User: The target is the sporulation initiation phosphotransferase B C-terminal domain-containing protein from Bacillaceae.

Target sequence: MTKGSKNWNMVDVISHYRHDWMNRLQLIKGNLSLEKYERVNEIMEEIIIEAQQESRLCNLKAPELAGNLISFGWERHLFSIEYEIVGDTFHLDSLDRNLSAWCKDFFALLDQCAGDRCENQLVLTIEMSEELGQVRFFLDFHGMLNDMQSLHTYFMKLPDHQLSELTITAEEFTAAVIFYTK

Starting antibody Fv, each chain numbered sequentially: VH: QVQLVQSGGGVVQPRRSLRLSCAASGFKVSEYSMHWVRQAPGKGLEWVAVISGGTDFKYYADSVKGRFTVSRDNSKNTLYLQMNSLRAEDTSVYYCARAIRVLDSSGELTRFFDTWGQGTLVTVSS VL: QPVLTQPPSASGSPGQRVTISCSGSSSDIGTMRVNWYQQLPGTAPKLLIYSNDERPSGVPDRFSGSKSGTSASLAISGLQSEDEAVYYCAASFRIEVGRRVFGGGTKLTVL

This is the structural model for those sequences.
Amino acid sequence: MTKGSKNWNMVDVISHYRHDWMNRLQLIKGNLSLEKYERVNEIMEEIIIEAQQESRLCNLKAPELAGNLISFGWERHLFSIEYEIVGDTFHLDSLDRNLSAWCKDFFALLDQCAGDRCENQLVLTIEMSEELGQVRFFLDFHGMLNDMQSLHTYFMKLPDHQLSELTITAEEFTAAVIFYTK
Amino acid sequence: QVQLVQSGGGVVQPRRSLRLSCAASGFKVSEYSMHWVRQAPGKGLEWVAVISGGTDFKYYADSVKGRFTVSRDNSKNTLYLQMNSLRAEDTSVYYCARAIRVLDSSGELTRFFDTWGQGTLVTVSS
Amino acid sequence: QPVLTQPPSASGSPGQRVTISCSGSSSDIGTMRVNWYQQLPGTAPKLLIYSNDERPSGVPDRFSGSKSGTSASLAISGLQSEDEAVYYCAASFRIEVGRRVFGGGTKLTVL
Repeated sequence: MTKGSKNWNMVDVISHYRHDWMNRLQLIKGNLSLEKYERVNEIMEEIIIEAQQESRLCNLKAPELAGNLISFGWERHLFSIEYEIVGDTFHLDSLDRNLSAWCKDFFALLDQCAGDRCENQLVLTIEMSEELGQVRFFLDFHGMLNDMQSLHTYFMKLPDHQLSELTITAEEFTAAVIFYTK
Repeated sequence: QVQLVQSGGGVVQPRRSLRLSCAASGFKVSEYSMHWVRQAPGKGLEWVAVISGGTDFKYYADSVKGRFTVSRDNSKNTLYLQMNSLRAEDTSVYYCARAIRVLDSSGELTRFFDTWGQGTLVTVSS
Repeated sequence: QPVLTQPPSASGSPGQRVTISCSGSSSDIGTMRVNWYQQLPGTAPKLLIYSNDERPSGVPDRFSGSKSGTSASLAISGLQSEDEAVYYCAASFRIEVGRRVFGGGTKLTVL
């Protein structure tokens, strides 16, 4: 492990990625054996969408951010993530380090705030606008929050121009955090 | 007690420059988003510029972008508006205002101006 | 660019109720929080209502705000002569968060 981040060797990456694909294939095979053909089609469409979003992420010239999101489920966390990239994409090479660092710090905070007796999910919608030179992270969490106060304190300390939306309850939060190119 | 006291207005010729000042007391200008809002004679309020709290991030109305610069001096606890290349349509009373960011009673993020300066008249005439 | 539209004038007699409207030019105003500012003659604006319907300390309860869809309203009950002022609605931009938009203002006359 490198200082400040997890350093994955090639064998570890291949092993984790193979495990993910084997789980997908087992899910399809199980539903086929039960003759649940509509469910199989749904699973296949979900996989295609995930692959398309992964391709969009990998094409942003942001390898640190992409690595963090792709490998998230290979580590133990109290929540799962899904992500979607929308809008007029542009290359994020100038923001990659900042976005990656922010994601790591925020995910660590959310692991501290989330409850461990509930399925927790964070949906990230990454809205990009080349015209405005901005990347907006819409965060939509559903599950259980044991420590809403730490989450509230974190968001309310963000610079005013970086926070556009915020709601927090015990079972969910939504937030919009904005990053700008120079 | 929170107060904004303005100075620096006057009569200037077109294409000249003028600097407005807004001195704060009862709070630190570095901790809040600070805004300039103007009002042409007999007209409504027009938002002009902001400098973000906690950073030097700035936004400008399209009508002044490239000509006006908002800034602050934390050691003097003072907000400034540098107005260059002045035009007749810049004739207005200029207000500074402090923005507040809070969650409302329903838990939604909201922003408003809680404190305004007294206003400073700028007249641009040939 | 969002536009907030207000009637240019309103009037009422002392003791009556007056409503001032504020409508947006885009569907996005439906998710924005609307503020109201009062400007007495010759003075700076003063916060009257924030976040659609919240009243700051020191503002009489005869002032109230509401919002439905893309339209917001300021209501003034028990109208008094000192309520004669210009009233502005305002909102923050959704995309460029630091920016603000004001309505054109409504001049309230107390008859």

Expert: All structures and binding changes here are computed predictions, not measurements.

User: The first design combines heavy-chain F57→Y and L103→Y. In CDR-H2, F57 packs against the target's H161 and Y180; in CDR-H3, L103 meets its H152 and L166. What happens?

Expert: The modelled interface deteriorates sharply, leaving no reliable pose. Either new hydroxyl might be hard to accommodate, but their effects cannot be separated.

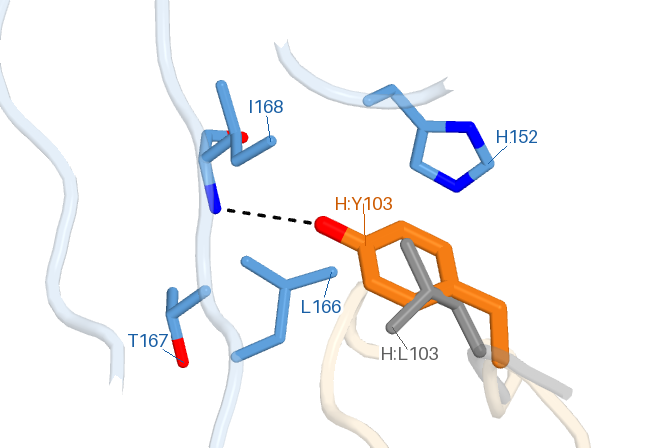
Heavy-chain L103→Y near target H152 and L166, with the old side chain gray, the new one orange and the target blue. Only one of the repeated predictions is pictured each time, with dashes for its possible hydrogen bonds; only those that persist from model to model count as bonds in the text.

User: What about heavy-chain L103→Y with light-chain V97→L? That CDR-L3 valine rests on the target's S164.

Expert: Predicted affinity drops steeply, and the placement is again uncertain. Suspicion falls on the shared tyrosine, though neither design isolates it.

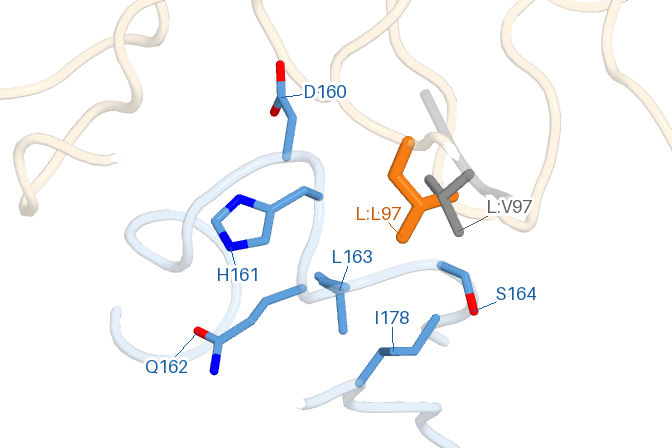
Light-chain V97→L near target H161 and S164.

User: And heavy-chain L103→F alone, against the same target residues, H152 and L166?

Expert: Predicted affinity is essentially unchanged, so the start remains the incumbent. Phenylalanine keeps both contacts and adds the target's M156. A ring apparently fits, hinting that tyrosine's hydroxyl is the difficulty.

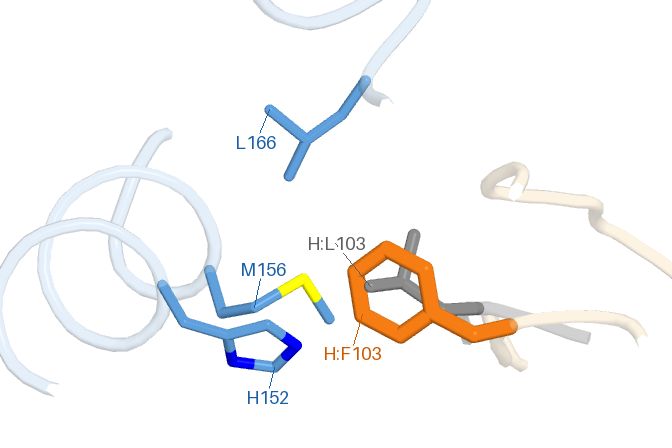
Heavy-chain L103→F with target H152, M156 and L166.

User: Heavy-chain R101, in CDR-H3, forms a salt bridge with the target's D160 and hydrogen-bonds to the backbone of M156, L158 and P159. What does R101→Q do?

Expert: The modelled interface deteriorates badly, and no pose is dependable. Glutamine is shorter and neutral, probably unable to replace that network.

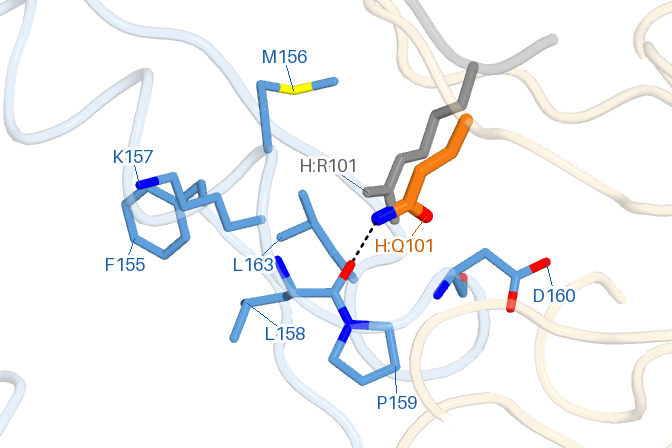
Heavy-chain R101→Q beside target M156, L158, P159 and D160.

User: How does heavy-chain R101→I fare at that site?

Expert: Predicted affinity falls far, without a settled pose. Isoleucine offers neither charge nor side-chain hydrogen bonds, so hydrophobic bulk seems no substitute.

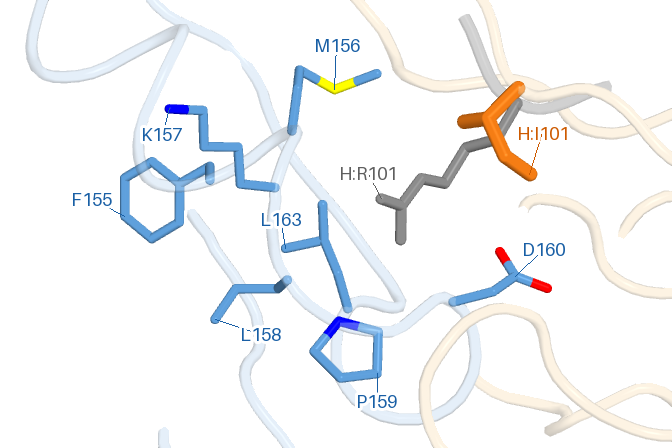
Heavy-chain R101→I, overlaid on the incumbent's pose, near target M156 and D160.

User: Heavy-chain R111, also in CDR-H3, pairs with the target's D160 and hydrogen-bonds to the backbone of D160 and L163. What about R111→P?

Expert: There is a large decrease in predicted affinity and no trustworthy pose. Proline removes the charge and may also distort the loop.

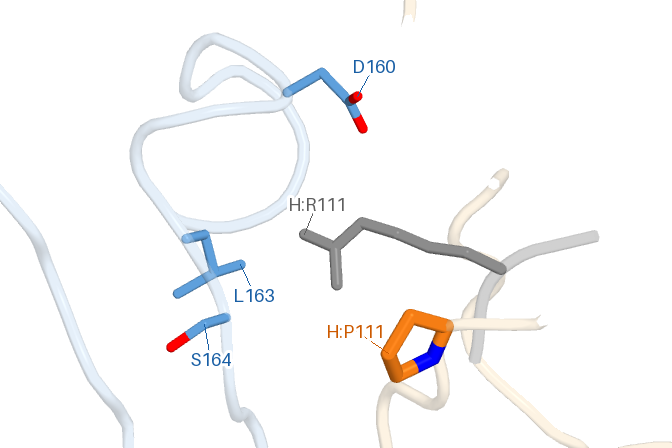
Heavy-chain R111→P near target D160 and L163.

User: Next come light-chain R94→I and I95→E in CDR-L3. Both backbones hydrogen-bond to the target's R136, while R94 makes a salt bridge with its E165 and I95 packs against its L132.

Expert: The modelled interface deteriorates, and the pose is unresolved. Losing the salt bridge or putting charge beside a leucine could each be responsible.

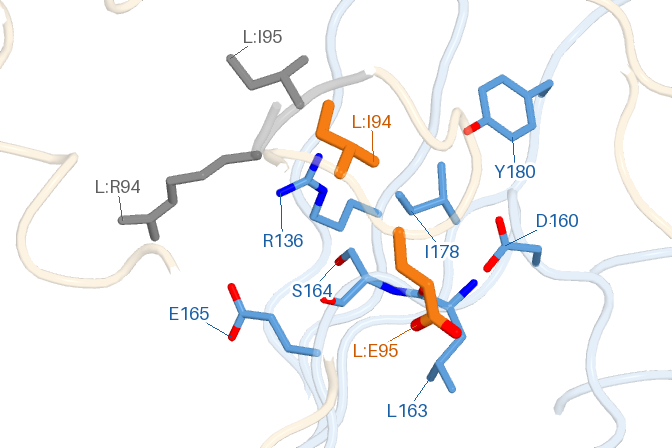
Light-chain R94→I and I95→E, overlaid on the incumbent's pose, near target R136 and E165.

User: Heavy-chain L109, in CDR-H3, lies against the target's M156, L163, E165 and L166, sharing a backbone hydrogen bond with L166. What does L109→V give?

Expert: Predicted affinity decreases greatly, with no convincing pose. The shorter, beta-branched valine probably cannot fill this largely hydrophobic patch.

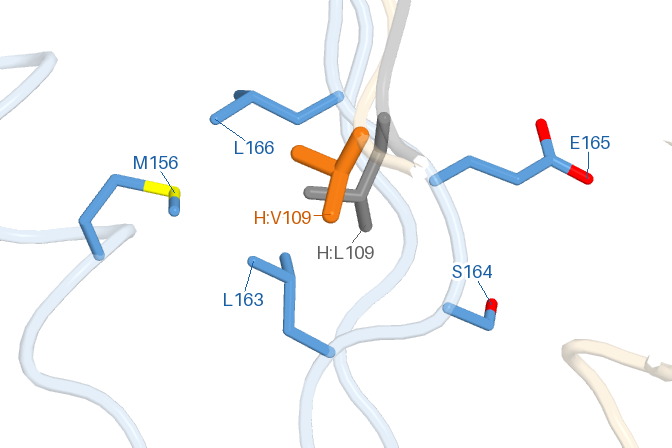
Heavy-chain L109→V, overlaid on the incumbent's pose, near target M156, L163 and L166.

User: Heavy-chain S52, in CDR-H2, touches the target's H161 and hydrogen-bonds to its side chain and backbone. What about S52→K?

Expert: The modelled interface deteriorates severely and has no clear pose. Lysine may be too long for this close approach.

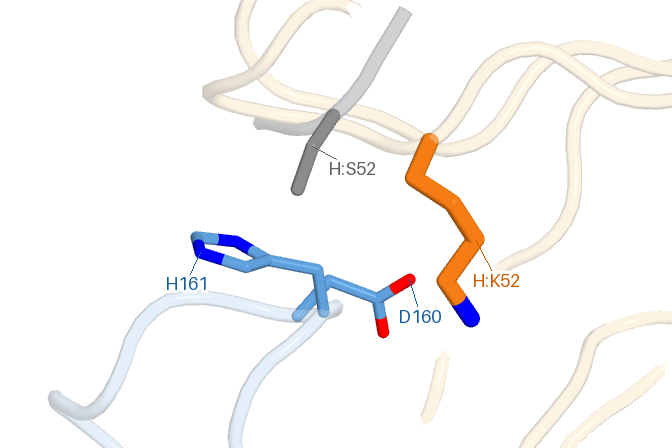
Heavy-chain S52→K near target D160 and H161.

User: Suppose heavy-chain S52→D comes with light-chain G98→Q, at a CDR-L3 glycine lacking any steady target contact?

Expert: Predicted affinity increases, making this the incumbent. Heavy-chain D52 keeps the hydrogen bonds to the target's H161, though it approaches the like-charged D160. Light-chain Q98 packs against both target residues and hydrogen-bonds to D160. These additions may outweigh heavy-chain L109 losing the target's L166, but this design cannot apportion the credit.

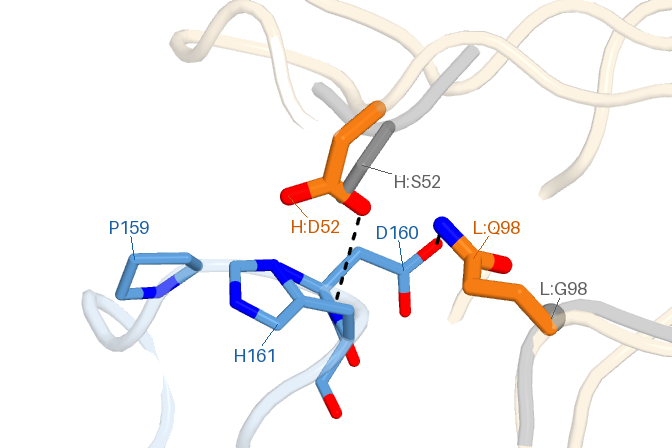
Heavy-chain S52→D and light-chain G98→Q around target D160 and H161.

User: Heavy-chain V102, in CDR-H3, only grazes the target's M156. What does V102→E do?

Expert: The modelled interface improves, and the substitution joins the incumbent. Glutamate also just brushes M156, so the contacts do not explain the gain.

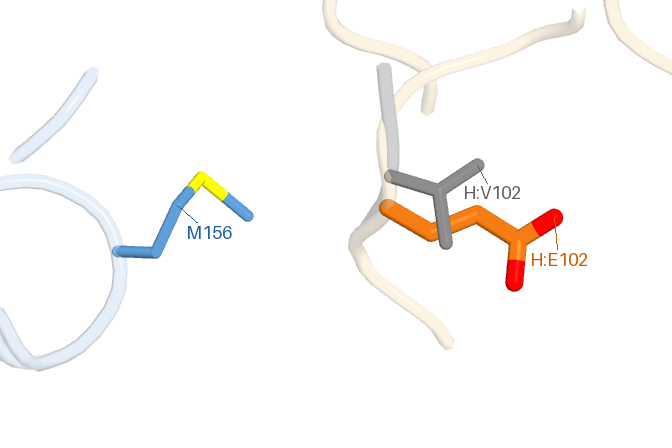
Heavy-chain V102→E beside target M156.

User: In this incumbent, light-chain E96 in CDR-L3 rests against the target's L132. How about E96→W?

Expert: Predicted affinity decreases. Tryptophan keeps L132 and reaches the target's Y180, while heavy-chain L103 loses the target's H152. The bulk may shift the antibody, though the cause is unclear.

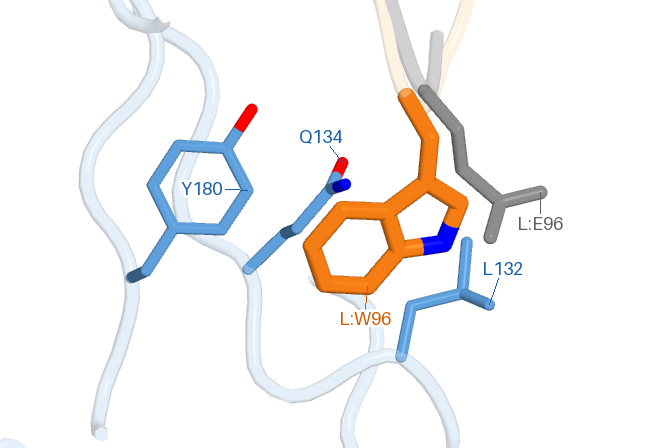
Light-chain E96→W with target L132, Q134 and Y180.

User: Now take heavy-chain D52→P with light-chain I95→D. D52 hydrogen-bonds to the target's H161, and the I95 backbone now bonds to its Q134.

Expert: The modelled interface deteriorates drastically, with no credible pose. Proline cannot make aspartate's side-chain hydrogen bonds, although the light-chain substitution may contribute too.

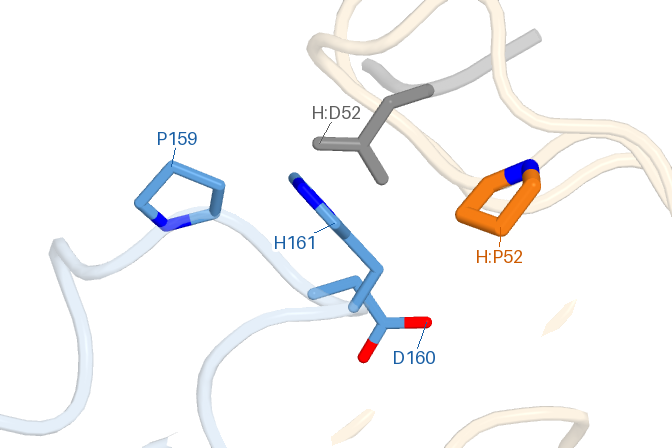
Heavy-chain D52→P near target D160 and H161.

User: Heavy-chain T55, in CDR-H2, sits against the target's P159. What follows from T55→S?

Expert: Predicted affinity holds about level, and the incumbent stays. Serine still touches P159, suggesting that threonine's methyl group is dispensable.

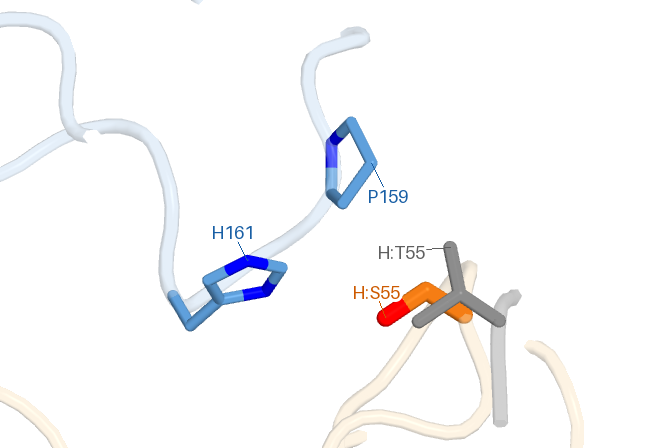
Heavy-chain T55→S near target P159 and H161.

User: What does light-chain Q98→G do? The glutamine hydrogen-bonds to the target's D160 and leans on its H161.

Expert: Predicted affinity goes down. Glycine makes no lasting target contact, so this single reversal supports a real contribution from glutamine in the model. It leaves the value of heavy-chain D52 unresolved.

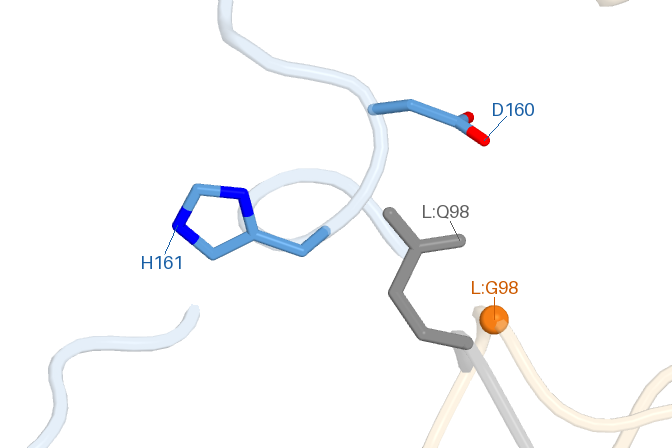
Light-chain Q98→G near target D160 and H161.

User: What about heavy-chain F57→D with G107→E? F57 packs against the target's H161 and Y180, while G107, in CDR-H3, skims its L166.

Expert: The modelled interface deteriorates substantially. Aspartate hydrogen-bonds to H161 but loses Y180, and glutamate only brushes the target's L166 and T167. Lost aromatic packing is a plausible cause, as is extra negative charge near an acidic surface.

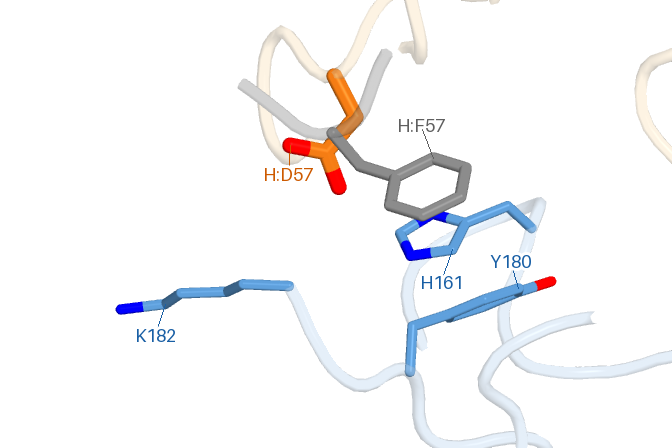
Heavy-chain F57→D near target H161 and Y180.

User: And heavy-chain D52→Y, replacing the aspartate that hydrogen-bonds to the target's H161?

Expert: Predicted affinity decreases sharply, and no pose is secure. Like lysine, tyrosine is probably too large for a site that accommodates serine and aspartate.

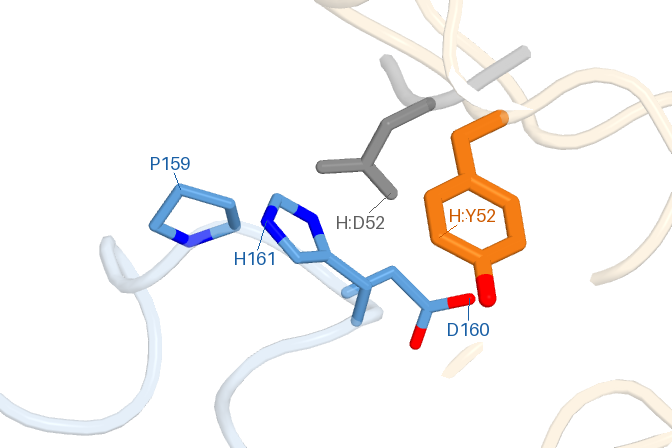
Heavy-chain D52→Y near target P159, D160 and H161.

User: Which design is best overall?

Expert: The incumbent carrying heavy-chain S52→D and V102→E with light-chain G98→Q. Its predicted affinity is far above the start's, with moderate confidence in the modelled interface.

Its sequence is: VH: QVQLVQSGGGVVQPRRSLRLSCAASGFKVSEYSMHWVRQAPGKGLEWVAVIDGGTDFKYYADSVKGRFTVSRDNSKNTLYLQMNSLRAEDTSVYYCARAIRELDSSGELTRFFDTWGQGTLVTVSS VL: QPVLTQPPSASGSPGQRVTISCSGSSSDIGTMRVNWYQQLPGTAPKLLIYSNDERPSGVPDRFSGSKSGTSASLAISGLQSEDEAVYYCAASFRIEVQRRVFGGGTKLTVL

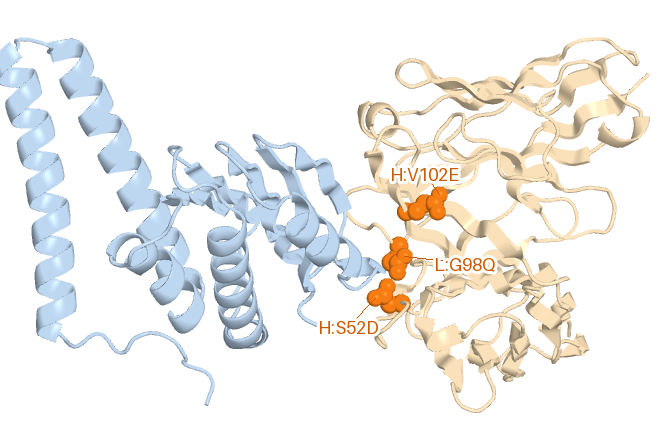
The whole final complex, with the target pale blue, the antibody pale orange and the substituted side chains as orange spheres.

User: What does this target want from a binder?

Expert: The predictions favor surrounding the target's D160 and H161 with polar partners. Heavy-chain R101 and R111 supply salt bridges and backbone hydrogen bonds, light-chain Q98 adds a hydrogen bond, and heavy-chain 52 suits a small hydrogen-bonding residue.

They also favor hydrophobic packing nearby: leucine at heavy-chain 109 against the target's M156 and L163, and leucine or phenylalanine at heavy-chain 103 against its H152. Heavy-chain F57 and light-chain R94 and I95 seem worth keeping, though they change only in paired substitutions. Heavy-chain 55 accepts serine or threonine, and glutamate is preferred to valine at heavy-chain 102 for reasons the contacts leave open.

The predictions argue against replacing either heavy-chain arginine, shortening heavy-chain L109, crowding heavy-chain 52, or putting tryptophan at light-chain 96. Tyrosine at heavy-chain 103 remains suspect.